Student: The target is a globin domain-containing protein from Roseobacteraceae, with this sequence: MKMTIERQDDIARIRRSWARVAAGGDVVARLFYIRLFEISPQTRAMFGTGMSDQARKLMQTLNWIVDHVDQPAALAPEARALAVRHVSYGVRPDQYPAVGQALIDTLSASLGDDFNEKDAAAWGRVYGTLSALMIAAAYPDEAQ

The starting minibinder is: MKDYKEVIEDLKNKKINGDNLAALYQNGFAIAEVVGDEDYERFEELADKLFDAYYGEEEDEEDEFTEEELDELLELLEKMMERLEAKLRRAQ

In silico complex, binder last:
């Protein structure tokens, strides 16, 4: 019961906070990459065609993930495919924590007082589940 | 959020870093949200080029983000802000 209520609360927090930042269009994606490159400078080398194209793709991906956050059966195959594609970009398992931190930092900075510790924890739990699944798909020998 | 005048001054003095790039995007978007996106598309294009020049260590030679491009970028931000200020005066 309590875990089910917390999951519903997590989903609501994620959808509410995302709706607010996504109203700013692709700006949040640009802020995300700035923060990611500060946390993990080696990710700069994996940055492909440039900001405009990457920001649009990130927003499309995040919009889709949030839309399906209550549907893990639909989300899991697409998260696996995403992770596998990023192997060719050089993404390694130890960079997934940096990505999660950059995302949460960006949401916190963008929303200020409208993004509290419970909101951050909700994003952390969902990202933790997704990153574990993504690492296992992309690096099956390392995920044991 | 760093004020747009402070961002302009910092970038003119070649203080290009993550904080100033984030403030550049945030100011440009906030202004365009009020006054529309005519100049914002070109602003965003130049801001992305500055971003790519600062973070794209493996990018070739282009190298670059010229003084002329910087001047244009900052002029666009000022122009958009002037339109915002004019709109806010009308609302008073």
């Amino acid at each position: 019961m309590k875990m089910t209520i917390e999951r519903q609360d997590d989903i609501a927090r994620i959808r509410r906070s995302w709706a607010r930042v996504a109203a700013g269009g692709d700006v949040v994606a640009r802020l995300f990459y700035i923060r990611l490159f500060e946390i993990s400078p080696q990710t700069r080398a994996m940055f492909g065609t440039g900001m405009s194209d990457q920001a649009r793709k990130l927003m499309q991906t995040l919009n889709w993930i949030v839309d399906h956050v209550d549907q893990p059966a639909a989300l899991a195959p697409e998260a696996r495919a995403l992770a596998v594609r990023h192997v060719s970009y050089g993404v390694r398992p130890d960079q997934y924590p940096a990505v999660g931190q950059a995302l949460i930092d960006t949401l916190s900075a963008s929303l200020g007082d409208d993004f509290n510790e419970k909101d951050a924890a909700a994003w952390g739990r969902v990202y933790g589940t997704l990153s574990a699944l993504m690492i296992a798909a992309a690096y099956p020998d390392e995920a044991q | 959020m760093k004020d747009y005048k402070e961002v302009i001054e910092d970038l003119k003095n070649k203080k290009i870093n993550g904080d100033n790039l984030a403030a550049l995007y945030q100011n440009g978007f906030a202004i365009a949200e009020v006054v529309g996106d005519e100049d914002y598309e070109r602003f965003e294009e130049l801001a992305d080029k500055l971003f790519d020049a600062y973070y794209g260590e493996e990018e070739d030679e282009e190298d670059e983000f010229t003084e002329e491009e910087l001047d244009e970028l900052l002029e666009l931000l000022e122009k958009m802000m002037e339109r915002l200020e004019a709109k806010l005066r009308r609302a008073q």

Tutor: All the structures and effects here are model predictions, untested by experiment.

Student: What happens to affinity when the binder takes Y to G at position 40 and Y to A at position 55?

Tutor: Predicted affinity falls sharply, leaving no reliable pose. Y55 lies against the target's F37 and R44, while Y40 only grazes its V27. Losing the ring at 55 probably hurts, though glycine could also loosen the third helix.

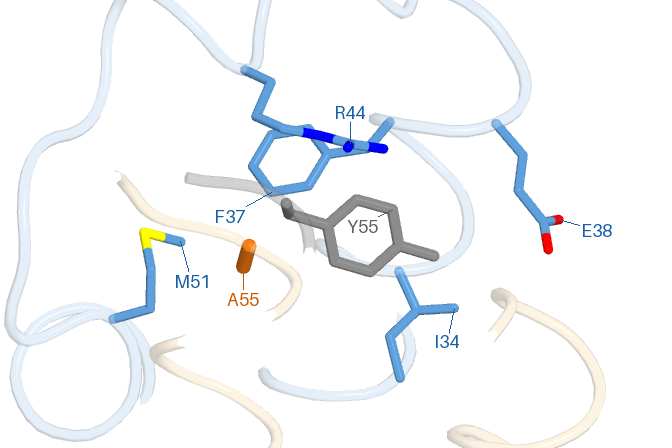
Y55A near target I34, F37, E38, R44 and M51, with the old side chain gray, the new one orange and target residues blue. Throughout, dashed lines are the polar contacts of just the one model drawn; the text follows the consensus of the predictions, so the two can differ.

Student: Is D to S at position 19, with E to D at position 57, worse than the parent sequence?

Tutor: No, they're predicted to be comparable. Serine removes a negative charge near the target's E38, to no evident benefit. Neither acid at loop position 57 holds a steady contact. The parent stays.

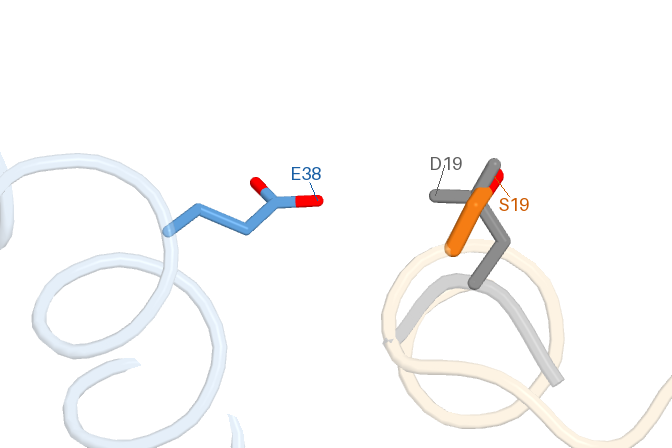
D19S beside target E38.

Student: Is G to R at position 18, with E to F at position 58, an upgrade or a downgrade?

Tutor: A large predicted downgrade, with no convincing placement. G18 only brushes the target's I34, and E58 its A45, so the contacts explain little. Arginine may be too bulky where glycine sat.

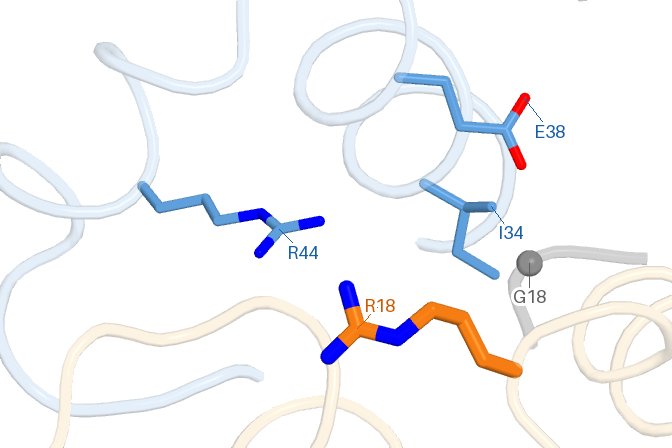
G18R, overlaid on the earlier pose, near target I34, E38 and R44.

Student: With Y to E at position 25 and Y to V at position 55, does the binder retain less affinity?

Tutor: Yes, far less in the model, which cannot place it reliably. Y25, on the second helix, covers the target's R30 and I34, and Y55 covers its F37 and R44. Neither replacement offers a broad ring, so either could be responsible.

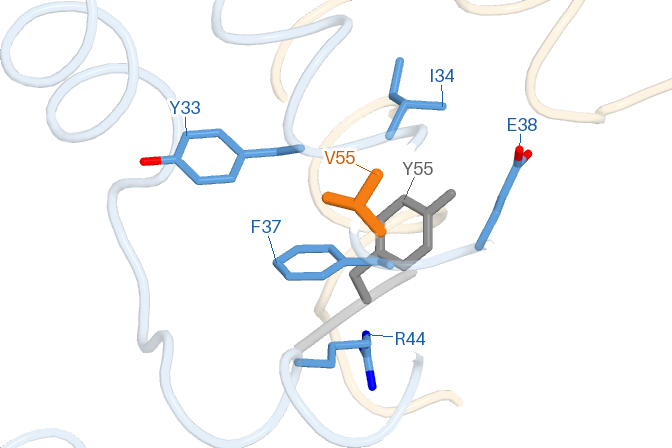
Y55V near target Y33, I34, F37, E38 and R44.

Student: Is F to V at position 51, with Y to D at position 55, worse at binding the target?

Tutor: Yes, it is predicted to be much worse, with no trustworthy pose. F51, on the third helix, nestles among the target's I34, F37, F47 and M51. Valine likely underfills that greasy patch, while aspartate puts charge at its edge.

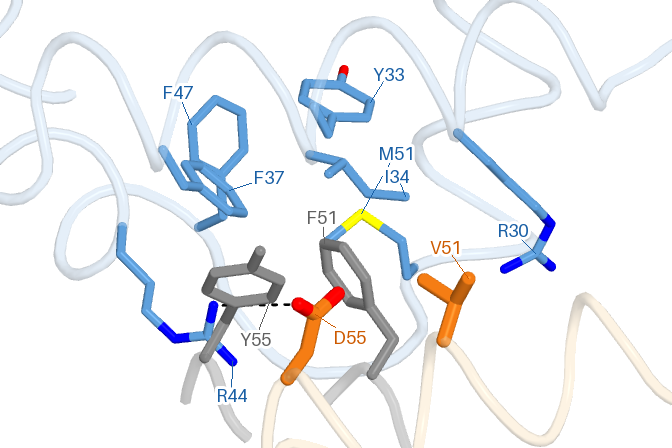
F51V and Y55D near target R30, Y33, I34, F37, R44, F47 and M51.

Student: Would D to N at position 19 and F to E at position 29 hurt how this binder sticks?

Tutor: Yes, they're predicted to hurt badly. F29 rests on the target's G24 and V27, but neither new residue keeps a steady contact. The binder's Y25 gains the target's V27 and L31, while Q26 loses L31. Since position 19 tolerated serine, the lost ring is the likelier cause.

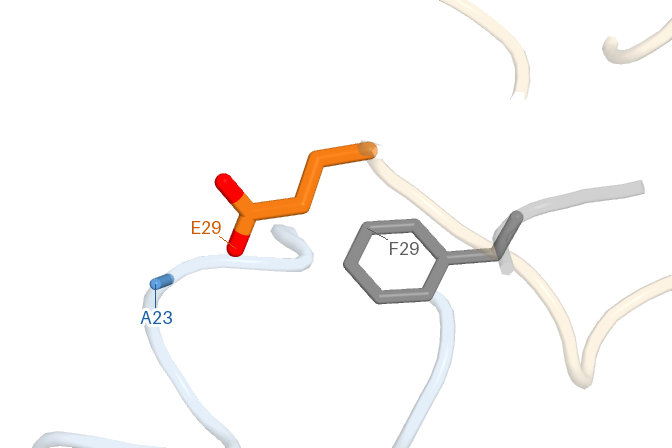
F29E near target A23, with the old binder overlaid on the new pose.

Student: What happens to affinity with L to A at position 21 and E to D at position 57?

Tutor: Computed affinity drops steeply, and the pose becomes uncertain. The swap at 57 was tolerated earlier, which points toward position 21. L21 hardly reaches the target's I34, so it may matter more for supporting the binder's own fold.

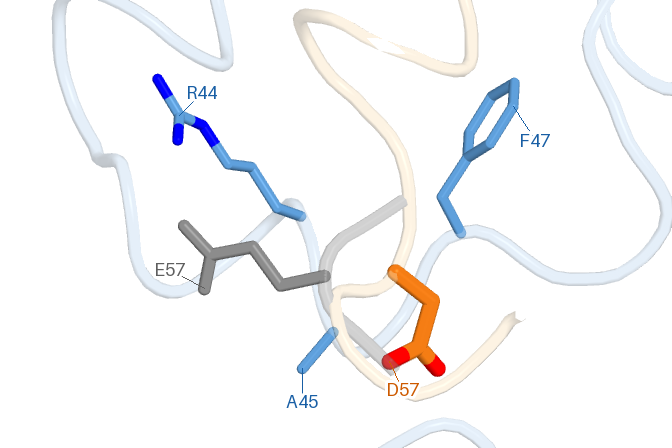
E57D, overlaid on the earlier pose, near target R44, A45 and F47.

Student: Is F to R at position 51, with E to D at position 58, worse than the parent sequence?

Tutor: Yes, far worse by prediction, with no dependable pose. E58 only skims the target's A45. Arginine at 51 would push a charge into the nonpolar patch around the target's I34 and M51, plausibly the greater cost.

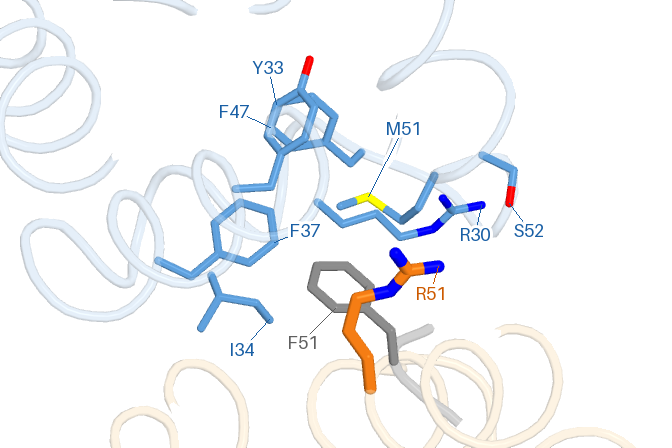
F51R near target R30, Y33, I34, F37, F47, M51 and S52.

Student: Is E to L at position 44, with E to F at position 57, an upgrade or a downgrade?

Tutor: A large predicted upgrade, and this becomes the parent sequence. Position 44, on the third helix, trades a salt bridge with the target's R30 for nonpolar contact with its V27. Position 57, previously idle, now fits against the target's F37, R44, F47, G48 and M51. The binder's Y25 also gains V27 and L31. Burying more nonpolar surface probably explains it, though the swaps share the credit.

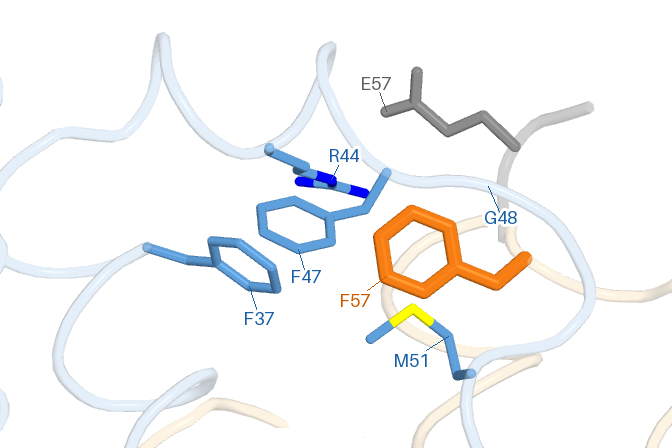
E57F near target F37, R44, F47, G48 and M51, with the old binder overlaid on the new pose.

Student: With L to I at position 21 and A to S at position 22, does the binder retain less affinity?

Tutor: No, it is expected to retain about the same. Isoleucine meets the target's I34 more fully, while serine eases away from it and grazes its L31. These small shifts may offset each other, and neither swap is kept.

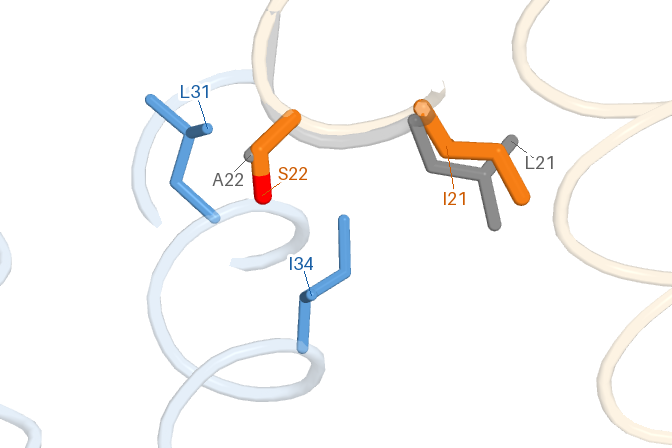
A22S and L21I beside target L31 and I34.

Student: Is F to D at position 51, with F to N at position 57, worse at binding the target?

Tutor: Yes, it is modelled as far worse, with no settled pose. F51 now contacts the target's R30, Y33, I34 and M51, and F57 covers the neighboring patch around its F37 and F47. Small polar side chains presumably cannot replace that packing.

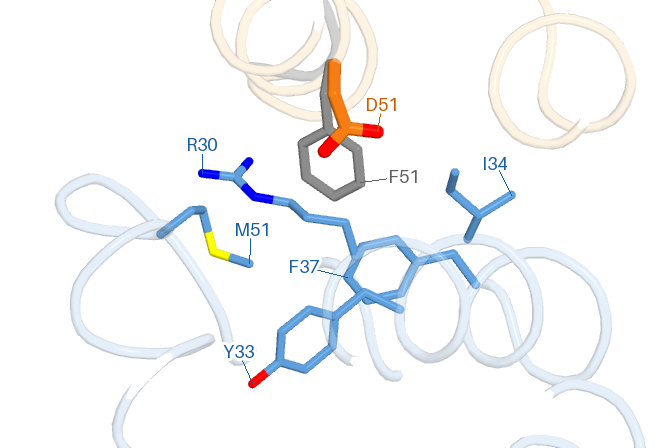
F51D, overlaid on the earlier pose, near target R30, Y33, I34, F37 and M51.

Student: Would A to S at position 22 and G to A at position 28 hurt how it sticks?

Tutor: No, they're predicted to help, and both enter the parent sequence. Serine keeps the contact with the target's I34. Alanine reaches its V27, where glycine had no steady contact, and the binder's F29 gains the target's S110. The added methyl may fill a gap and steady the second helix, but it is not tested alone.

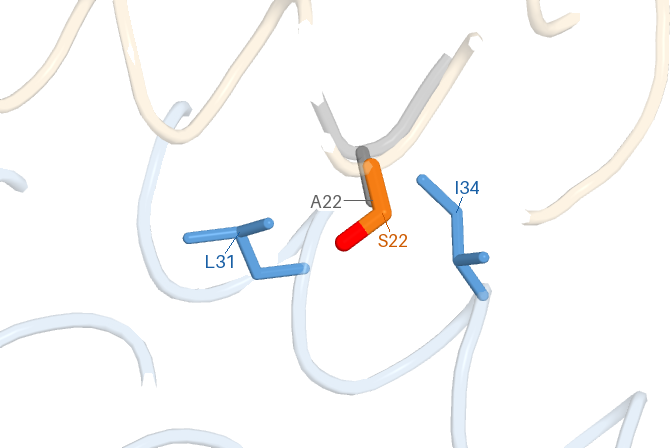
A22S beside target L31 and I34.

Student: What happens to affinity with L to I at position 21 and A to Q at position 32?

Tutor: Predicted affinity holds steady. Isoleucine again sits closer against the target's I34, and glutamine, in a loop, newly brushes its A23 and G24. Such marginal contacts seem to add little, so the parent stays.

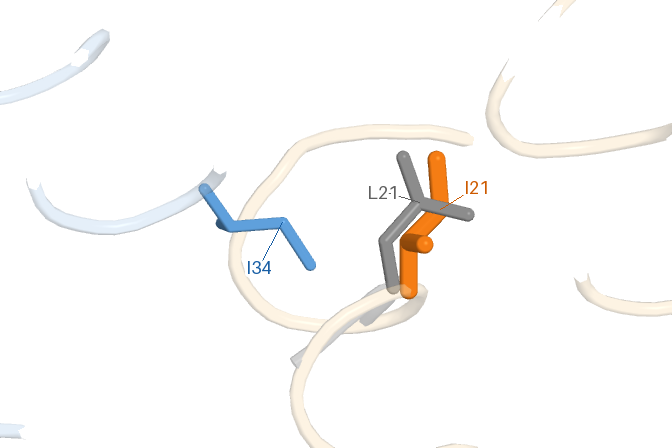
L21I beside target I34.

Student: Is A to L at position 28, with L to E at position 44, worse than the parent sequence?

Tutor: Yes, it's predicted to be worse. Leucine at 28 still meets the target's V27, but glutamate at 44 only skims V27 and D26, without regaining the salt bridge to R30. The binder's Y55 also loses the target's I34. An acid beside D26 may be unfavorable, or the larger leucine may crowd the interface.

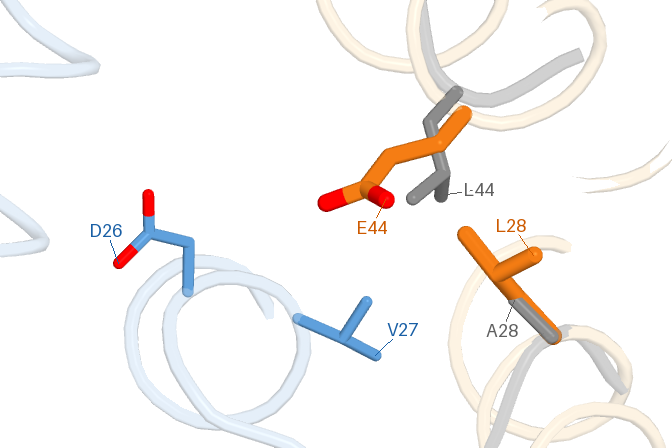
L44E and A28L beside target D26 and V27.

Student: Is F to Y at position 57, with E to K at position 58, an upgrade or a downgrade?

Tutor: Neither; the model sees a sideways move, so the parent stays. Tyrosine keeps the target's F37, F47, G48 and M51 and hydrogen-bonds to its R44 backbone. Either ring seems to serve. Position 58 just grazes the target's T49 with either charge.

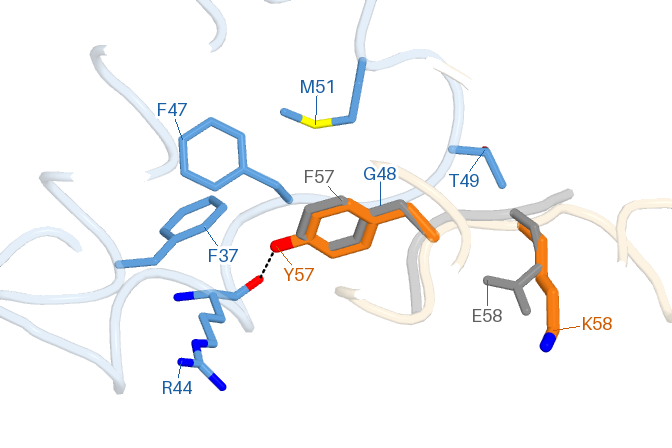
F57Y and E58K near target F37, R44, F47, G48, T49 and M51.

Student: With F to M at position 29 and F to L at position 51, does the binder retain less affinity?

Tutor: Yes, much less by prediction. F29 spans the target's V21, G24, V28 and S110, whereas methionine reaches only V27. Leucine at 51 keeps the target's R30, I34 and M51 but loses Y33. The binder's S22 and A28 lose their contacts too. Being nonpolar seems insufficient: ring shape probably matters at one or both sites.

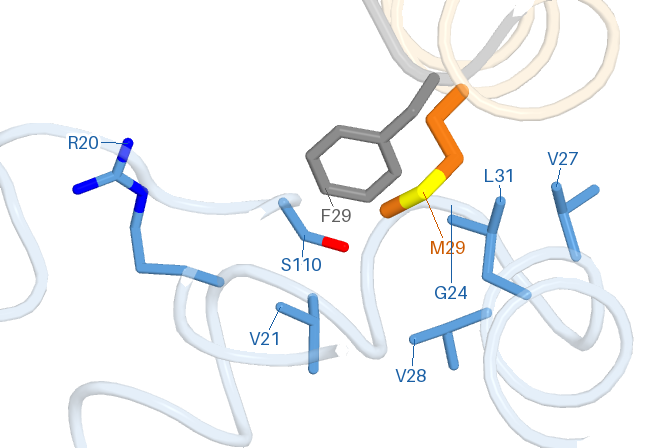
F29M near target R20, V21, G24, V27, V28, L31 and S110.

Student: Is F to D at position 51, with F to L at position 57, worse at binding the target?

Tutor: Yes, it is computed to be far worse, with no credible pose. Both rings around the target's M51 are gone. Aspartate likely suits that greasy site poorly, so this says little about leucine at 57 by itself.

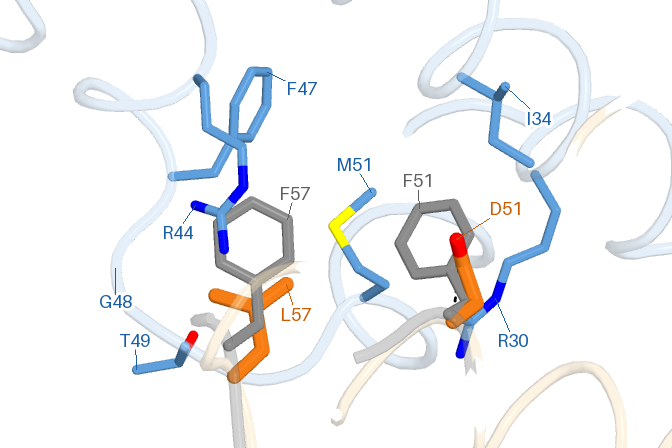
F57L and F51D, near target R30, I34, R44, F47, G48, T49 and M51.

Student: Would Y to R at position 54 and E to Y at position 59 hurt how it sticks?

Tutor: Yes, they're predicted to hurt. Y54 makes a backbone hydrogen bond with the target's R44, and E59, in the loop, leans on its T49. Neither replacement holds a steady contact. The binder's G56 picks up a bond to R44, but Y55 loses its packing there and F57 loses the target's G48. Arginine near R44 may be repelled, or the loop may shift.

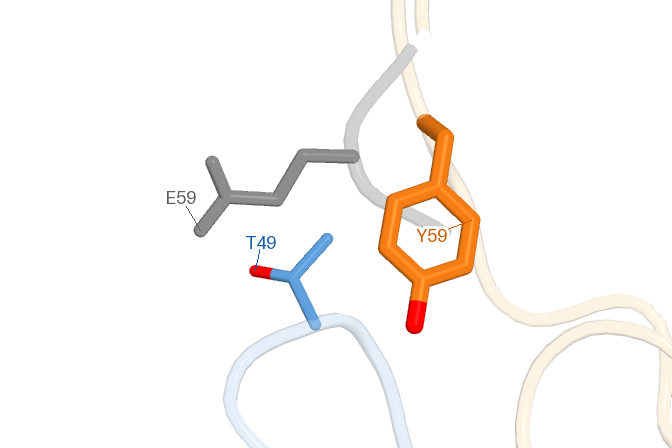
E59Y beside target T49.

Student: Which design comes out best overall?

Tutor: The one carrying E to L at position 44, E to F at 57, A to S at 22 and G to A at 28. It is predicted to bind far better than the start, with a confidently modelled interface. Its sequence is: MKDYKEVIEDLKNKKINGDNLSALYQNAFAIAEVVGDEDYERFLELADKLFDAYYGFEEDEEDEFTEEELDELLELLEKMMERLEAKLRRAQ

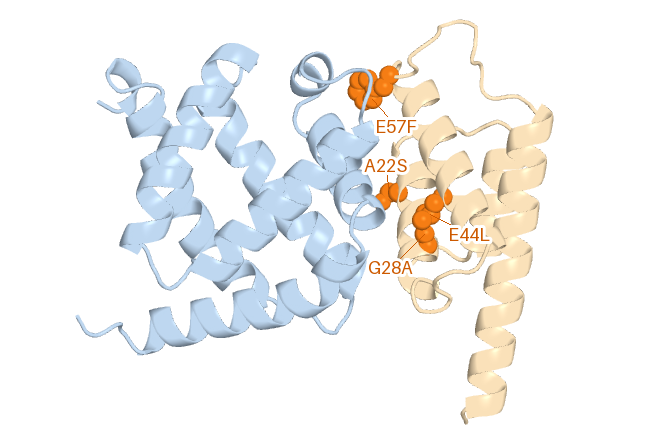
The final complex, with the target pale blue, the binder pale orange and side chains that differ from the start as orange spheres.

Student: So what does this target want from a binder?

Tutor: The predictions favor aromatic rings across its nonpolar surface. On the binder, that means F51 against the target's Y33, I34 and M51, Y55 against F37 and R44, and F or Y at 57 against F37, F47 and M51. On the second helix, Y25 covers the target's V27, R30, L31 and I34, while F29 reaches V21, G24, V28 and S110.

Around the target's V27, they favor leucine at binder position 44 and alanine at 28. Position 21 takes leucine or isoleucine, and Y54 and E59 look worth keeping. The binder's D48 and D52 form salt bridges with the target's R30, though their worth is untested.

They disfavor shrinking the rings or replacing them with charges, and returning an acid to position 44 beside the target's D26. Because the swaps come in pairs, each single-position preference remains an inference.